The binder covers a mostly helical patch on a YciI family protein from Pseudonocardia. Small side chains form the middle of this surface, with acidic residues and lysines toward either end.

Target sequence: MEFVLTIVGDDDAYRALDEETGKEMYAGHIAFMDEAKAAGVAIPYSAELAPPSTARTLGADGTVTDGPFAETKEQLGGFYVLEVGTIDEAVEWARKIPLLPSDRIEVRPAK

Starting design, an 81-residue minibinder: SSRARLLSYILRILKARTGKQLMENREGLDTVFAIFMEGATPKDQEIIDLYYALRAATDPDEQERLSQELKAAVRAALAAQ

A model of the two together, with the target as the first chain:
Amino acid sequence: MEFVLTIVGDDDAYRALDEETGKEMYAGHIAFMDEAKAAGVAIPYSAELAPPSTARTLGADGTVTDGPFAETKEQLGGFYVLEVGTIDEAVEWARKIPLLPSDRIEVRPAK
Amino acid sequence: SSRARLLSYILRILKARTGKQLMENREGLDTVFAIFMEGATPKDQEIIDLYYALRAATDPDEQERLSQELKAAVRAALAAQ
Repeated sequence: MEFVLTIVGDDDAYRALDEETGKEMYAGHIAFMDEAKAAGVAIPYSAELAPPSTARTLGADGTVTDGPFAETKEQLGGFYVLEVGTIDEAVEWARKIPLLPSDRIEVRPAK
Repeated sequence: SSRARLLSYILRILKARTGKQLMENREGLDTVFAIFMEGATPKDQEIIDLYYALRAATDPDEQERLSQELKAAVRAALAAQ
């Protein structure tokens, strides 16, 4: 069963990380993916997103505006798709993902 | 600290696999070690030496022995933090 883990946080805080902390965060994501692979937990897809300023938003009326839909500091930064048996298992894996204090991970089953 | 976090990530990768399995899928270990070595000091030399020895090993028994020695060295470094 596939679960989507969406990482949401303050993009300004993420972009302002010093180089050392940024590399630690990257290393933590590498360790997470390696650990999942070793355990036989598939990650069919994942992505780190470009800054929210690069987004465009298409409205239901067909209009396109620059920037993300959400007008908040918290923005989608990236995601993983995990293949595990239960949402509880997916949450236990999500605990291994490095997070900044402002980050949250939403775990939702895919249909 | 940065060093402690990187060592903990290295330890997680090492604990997930046997020495043979590590050498069959080395990308994660190599990536995190590259980052770790950018900030390494002389106190880290034993860990770095063991990592390169493990990379060079072709005998499965040697790979397992070096993997266990590397785990022990990383654990010792974390305990000394």

All structures here are computed, and every effect on binding is a prediction drawn from a modelled interface rather than a measurement.

The binder's first helix runs from Ser2, beside target Glu20 and Glu24, through Tyr9, over target Ala27, Gly28 and Ala31, to Arg12 at target Glu35. Binder Arg17, in the following loop, meets target Asp34. The binder's third helix lies against target Lys23, Tyr26, Ala27 and Ile30. Each mutant is built on the baseline, the best design so far, and compared with it.

Introduced into the binder, L29I, T31I and I35M give a predicted affinity that is badly compromised. Binder Ile31 keeps the threonine's contact with target Ile30 but loses Tyr26, which the longer Met35 now reaches. Position 29 has no steady contact either way. Farther off, binder Arg17 loses its hydrogen bond to the backbone of target Asp34 and its packing on Ala38, so extra bulk on the third helix may shift the whole binder.

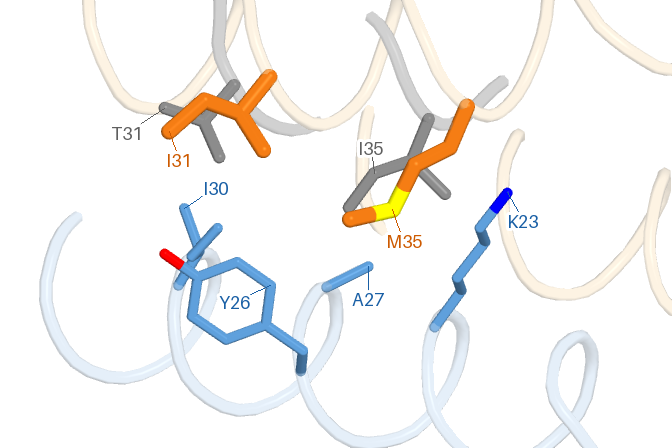
I35M and T31I beside target Lys23, Tyr26, Ala27 and Ile30, with old side chains gray, new ones orange and target residues blue. Dashes in these pictures mark polar contacts in a single prediction; only those that persist from model to model count as bonds in the text.

Under the L6A, R12Q and R17S mutant, interaction with the target is predicted to be strongly disfavoured. In the baseline, binder Leu6 packs on target Glu24, Arg12 pairs with Glu35 and hydrogen-bonds to the Lys96 backbone, and Arg17 pairs with Asp34. Shorter, neutral replacements cannot make those salt bridges, which may be why the mutant has no reliable modelled position on the target.

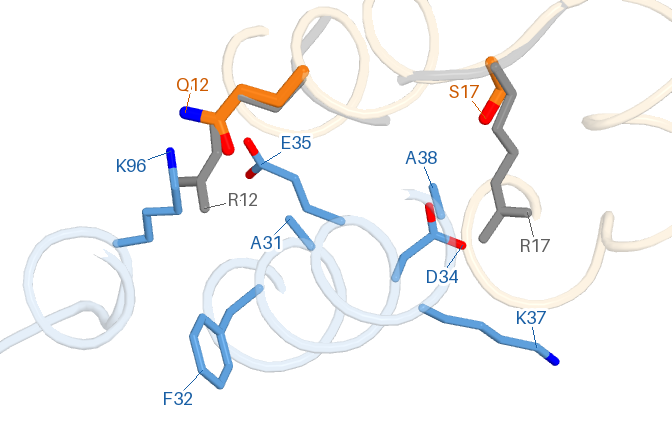
R12Q and R17S laid onto the baseline pose, near target Asp34, Glu35, Ala38 and Lys96.

The short version for A16E, R17E and T31R: much worse predicted binding. Binder Ala16 only grazes target Ala38, but glutamates at 16 and 17 would bring negative charge toward target Asp34 and Glu35. Arg31 would put a long, charged side chain where threonine fits against target Tyr26 and Ile30. Either could explain why no dependable complex emerges.

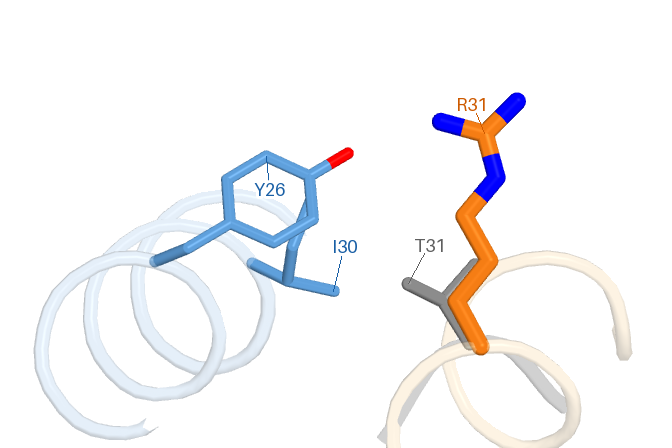
T31R laid onto the baseline pose, next to target Tyr26 and Ile30.

With I35E and E38W in the binder, predicted affinity drops sharply. Binder Ile35 normally packs on target Lys23 and Ala27, while Glu38 forms a salt bridge with Lys23. The mutant's placement is uncertain, perhaps because it puts a charge in the nonpolar contact and a bulky ring in the charged one.

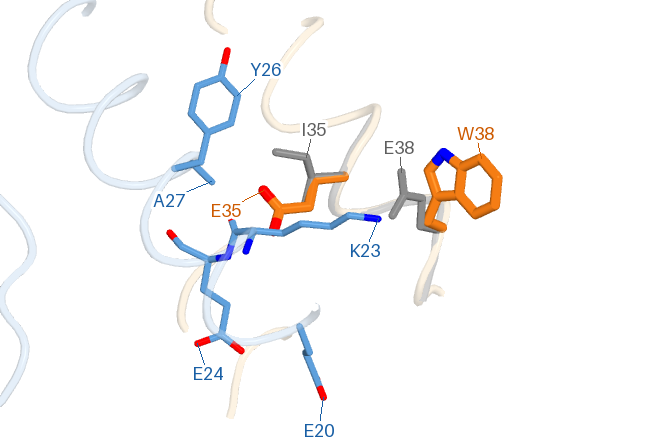
E38W and I35E laid onto the baseline pose, near target Lys23, Tyr26 and Ala27.

Under R5K and R17Y, interaction with the target is predicted to be favoured. Binder Tyr17 gives up the arginine's salt bridge, but keeps the hydrogen bond to the backbone of target Asp34, hydrogen-bonds to its side chain, and packs on both Asp34 and Ala38. A ring tipped with a hydroxyl seems well suited to this partly polar spot. Binder Arg12 gains packing on target Ala31 and Glu35, and Asn25 on target Lys37. Meanwhile, binder Lys5 only brushes target Glu24, where arginine made a salt bridge, and Ile35 loses target Ala27. The contacts point to the tyrosine, though neither mutation is tested alone. Both are carried into the new baseline.

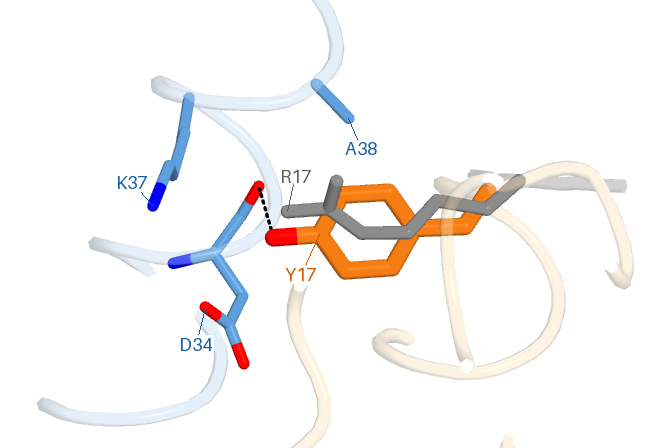
R17Y beside target Asp34, Lys37 and Ala38.

For L6V, I13A and T31V, the short version is far weaker predicted binding. Binder Leu6 makes only glancing contact here, but alanine at 13 would withdraw packing from target Ala31. Valine at 31 keeps threonine's shape beside target Tyr26 and Ile30 while removing its hydroxyl. The mutant cannot be placed with confidence, so the cause stays open.

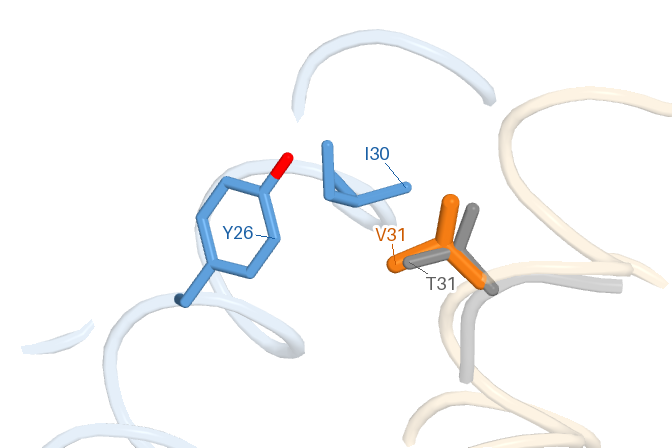
T31V with target Tyr26 and Ile30.

Introduced together, L6F, R12E and Y17H leave predicted affinity severely compromised. Binder Phe6 packs more widely than leucine, on target Lys23, Glu24 and Ala27. However, Glu12 sets a like charge beside target Glu35, in place of the salt bridge and the bond to the Lys96 backbone. Binder His17 still hydrogen-bonds to the side chain of target Asp34 but not its backbone, and Asn25 loses its hydrogen bond to target Lys37. The damage probably comes from this end of the site.

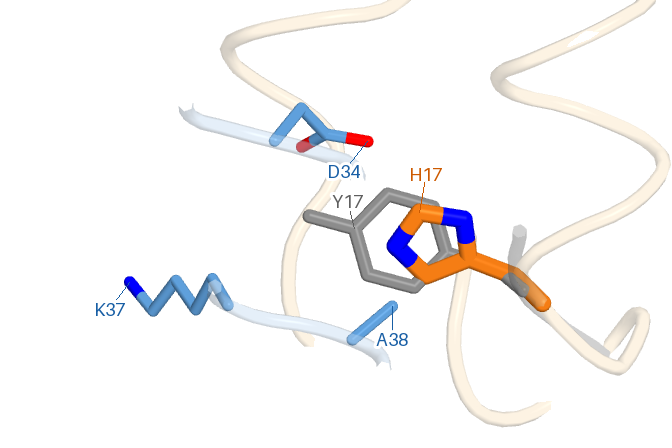
Y17H near target Asp34, Lys37 and Ala38.

Under the K5L and Y9W mutant, the modelled interaction is heavily disfavoured. Binder Leu5 packs on target Glu24, which lysine hardly reached. Trp9 retains the tyrosine's contacts with target Ala27, Gly28 and Ala31, and adds packing on Pro98 and a hydrogen bond to the Glu24 backbone. These contacts do not explain the loss, and they show that touching more of the target need not improve a design.

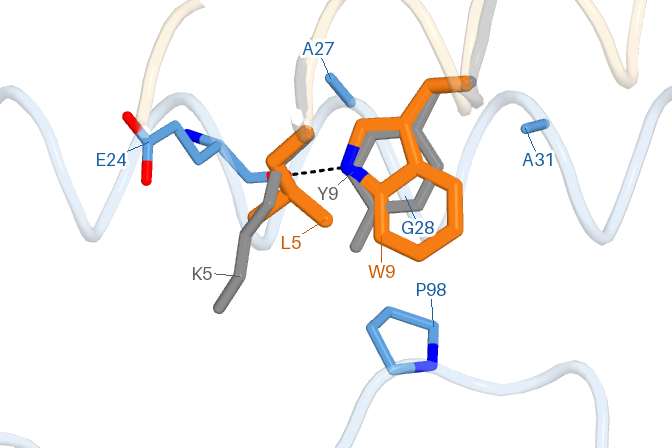
Y9W and K5L with target Glu24, Ala27, Gly28, Ala31 and Pro98.

In short, Y17L with N25R is predicted to bind much worse. Binder Leu17 still packs on target Ala38, but has no polar group to bond with Asp34. Binder Asn25 hydrogen-bonds to and packs on target Lys37, whereas arginine, which shares the lysine's charge, only skims Lys37 and Ala38. Losing these polar attachments is a plausible cause.

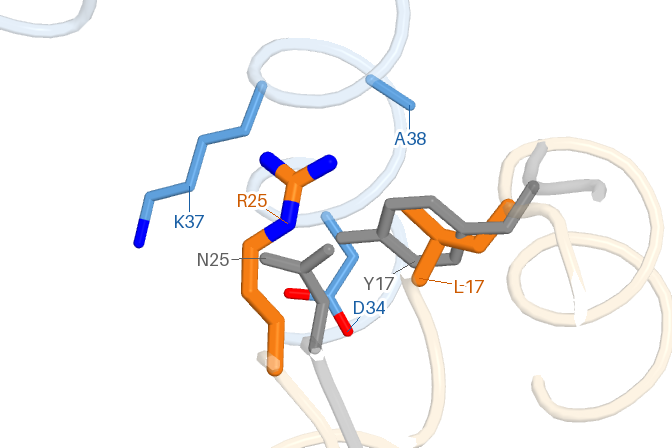
Y17L and N25R beside target Asp34, Lys37 and Ala38.

R12Q and A16L give a predicted affinity far below the baseline's. Glutamine can hydrogen-bond, but lacks the charge and reach with which binder Arg12 engages target Glu35 and the Lys96 backbone. Binder Ala16 already packs on target Glu35, so leucine may crowd it. No convincing docked arrangement is found.

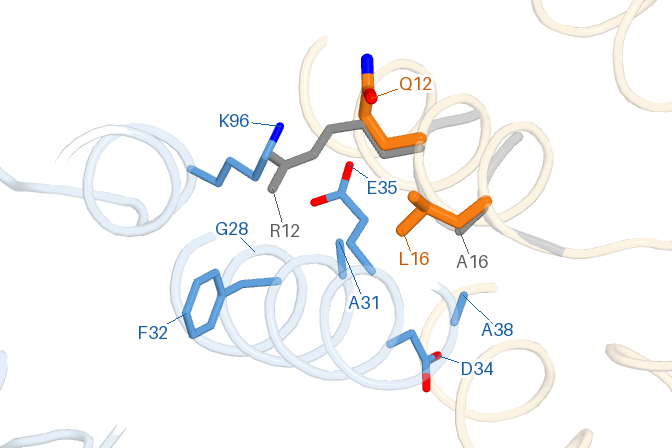
R12Q and A16L laid onto the baseline pose, near target Ala31, Glu35, Ala38 and Lys96.

With K5A, I13L and L29M, interaction is expected to be strongly disfavoured. Binder Lys5 and Leu29 sit at the fringe, just grazing target Glu24 and Asp34 respectively, while Ile13 packs on target Ala31. The mutant's position is unresolved. Isoleucine's particular branching may matter at 13, but the baseline contacts offer no firm explanation.

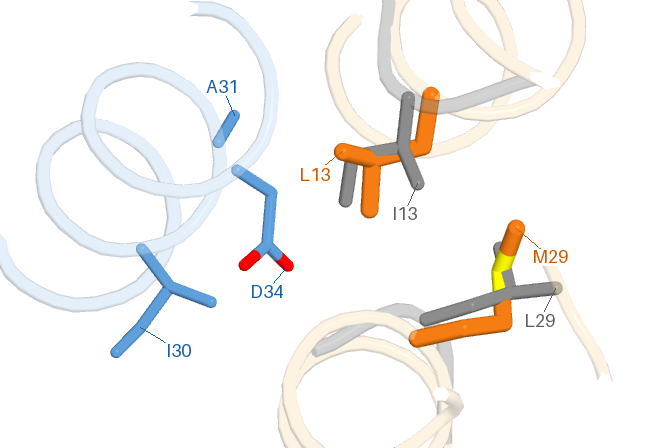
I13L and L29M near target Ile30, Ala31 and Asp34.

The short version for R12G and I13V: a large predicted loss of binding. Glycine removes the side chain that reaches target Glu35 and Lys96, and tends to loosen a helix. Valine shortens the neighbour that packs on target Ala31. Together they plausibly account for the lack of a trustworthy pose.

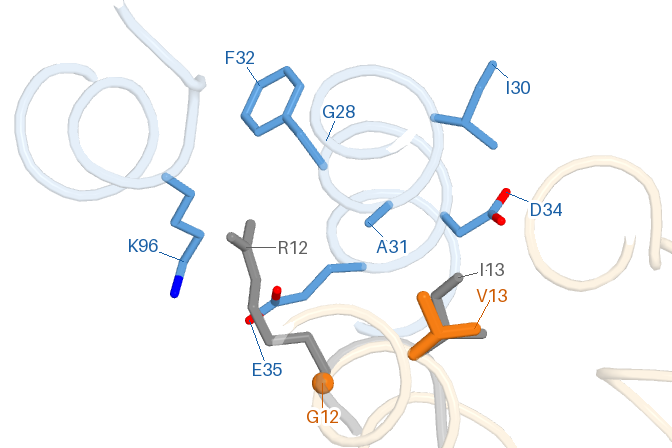
R12G and I13V with target Ala31, Asp34, Glu35 and Lys96.

Once S2A, R12K and G28D enter the binder, predicted affinity is greatly reduced. Alanine cannot supply the hydroxyl with which binder Ser2 bonds to target Glu20 and Glu24. Lysine keeps the charge at 12, but not arginine's broad hydrogen-bonding head. Aspartate at 28 would add an acid where glycine lies close to target Ile30 and Asp34. With no settled complex to inspect, these effects cannot be separated.

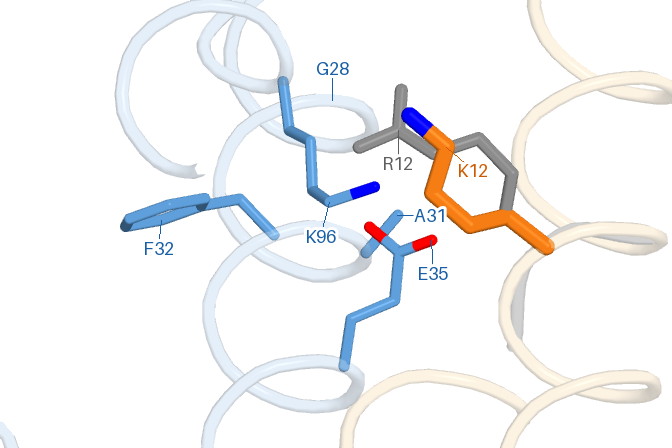
R12K laid onto the baseline pose, near target Ala31, Glu35 and Lys96.

Under A16V, Y17K and I35E, the predicted interaction is far less favoured. Binder Lys17 could in principle pair with target Asp34, but lacks the ring that packs on Asp34 and Ala38. Val16 adds branching next to target Glu35, and glutamate replaces the isoleucine resting on target Lys23. The model yields no reliable placement, so each explanation is tentative.

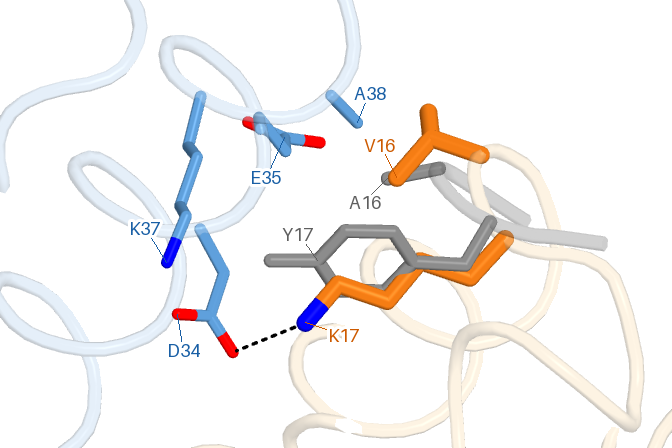
Y17K and A16V beside target Asp34, Glu35, Lys37 and Ala38.

The short version for K15E, L29I and G39D: better predicted binding. Binder positions 15 and 39 make no steady target contact before or after, and Ile29 brushes target Asp34 just as leucine did. Direct contacts therefore do not explain the gain, which may come from the binder's own fold or charge distribution. All three mutations join the baseline.

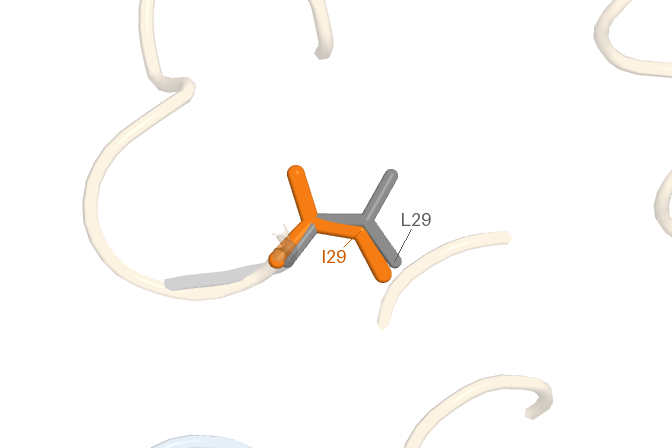
L29I, with no target residue close enough to be drawn.

Introduced into this baseline, K5R, Y9N and Q21E give a predicted affinity that is compromised. Binder Arg5 restores the salt bridge with target Glu24, and position 21 stays clear of the target. The smaller Asn9 keeps target Ala27 and Ala31 but loses Gly28, and binder Tyr17 loses its bond to the backbone of target Asp34. Glycine leaves room that a flat ring can fill, and vacating it may cost more than the salt bridge returns.

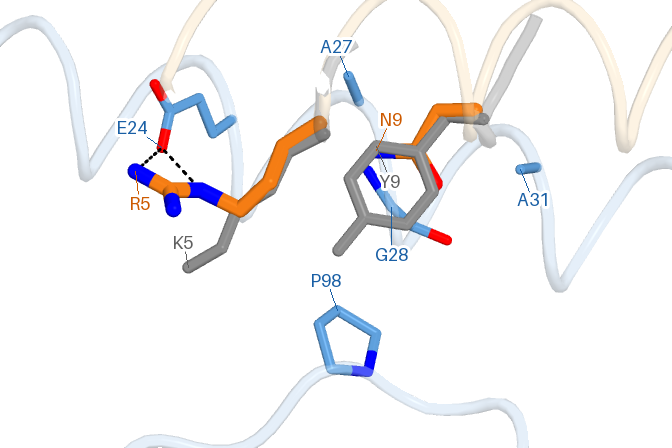
Y9N and K5R with target Glu24, Ala27, Gly28 and Ala31.

Under the R12G and N25G mutant, interaction is predicted to be sharply disfavoured. The glycines strip away the side chains linking binder Arg12 to target Glu35 and Lys96, and binder Asn25 to target Lys37. Those losses, perhaps with a more flexible backbone, may be why the docking is left in doubt.

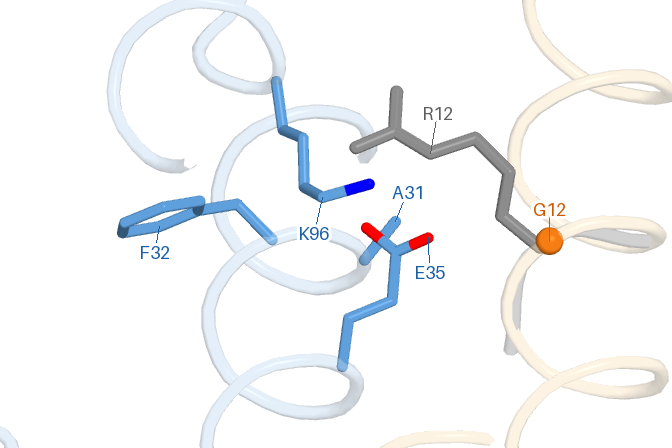
R12G laid onto the baseline pose, near target Ala31, Glu35 and Lys96.

The short version for L6F, I35L and E38T: no real change in predicted binding. Binder Phe6 turns a glancing contact into packing on target Lys23, Glu24 and Ala27, and Leu35 rests on Lys23 as isoleucine did. Thr38 gives up the salt bridge to target Lys23. Gain and loss may cancel, or both may be small. The result also suggests that L6F was not the main problem when combined with R12E and Y17H. The baseline stays as it is.

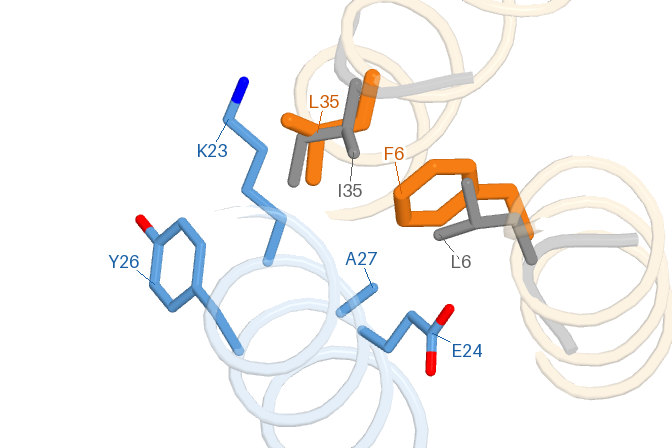
L6F and I35L beside target Lys23, Glu24, Tyr26 and Ala27.

In the binder, S2E, K5L and L6R give a predicted affinity that is much poorer. Binder Glu2 trades serine's hydrogen bonds for a like charge beside target Glu20 and Glu24. Leu5 packs on target Glu24 and Arg6 forms a salt bridge with target Glu20, but binder Glu38 now also lies near Glu20, and Tyr17 loses its bond to the backbone of target Asp34. Repulsion among the acids probably outweighs the additions.

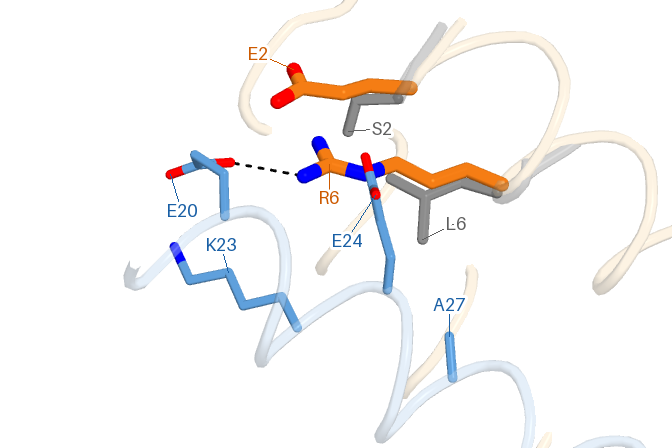
S2E and L6R near target Glu20, Lys23, Glu24 and Ala27.

The best design overall carries R5K, K15E, R17Y, L29I and G39D. Its interface is modelled with confidence, and its predicted binding is far better than the starting design's.

Final sequence: SSRAKLLSYILRILEAYTGKQLMENREGIDTVFAIFMEDATPKDQEIIDLYYALRAATDPDEQERLSQELKAAVRAALAAQ

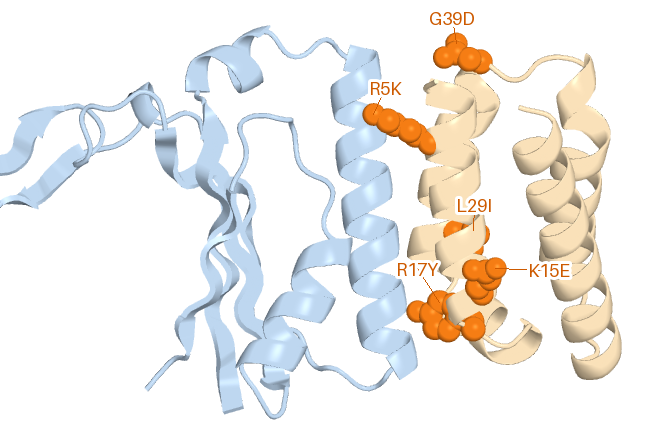
The whole final complex, with the target pale blue, the binder pale orange and side chains that differ from the start as orange spheres.

Since mutations always come in groups, preferences at single positions remain inferences. The predictions favour a binder with arginine at 12, reaching target Glu35 and the Lys96 backbone; every mutant that replaces it fares much worse. They favour tyrosine at 17, combining packing with hydrogen bonds to target Asp34, and asparagine at 25 for target Lys37. At the other end, a small hydrogen-bond donor, binder Ser2, suits target Glu20 and Glu24.

In the middle, the predictions favour a close fit: binder Tyr9 over target Ala27, Gly28 and Ala31, Ile13 on Ala31, a small Ala16 against Glu35, and Thr31 and Val32 around Ile30. Isoleucine or leucine at 35 suits target Lys23, while salt bridges from binder positions 5 and 38 appear dispensable. The predictions argue against acids facing the target's acidic residues, charges in the packing positions 31 and 35, and larger side chains chosen only to add contact.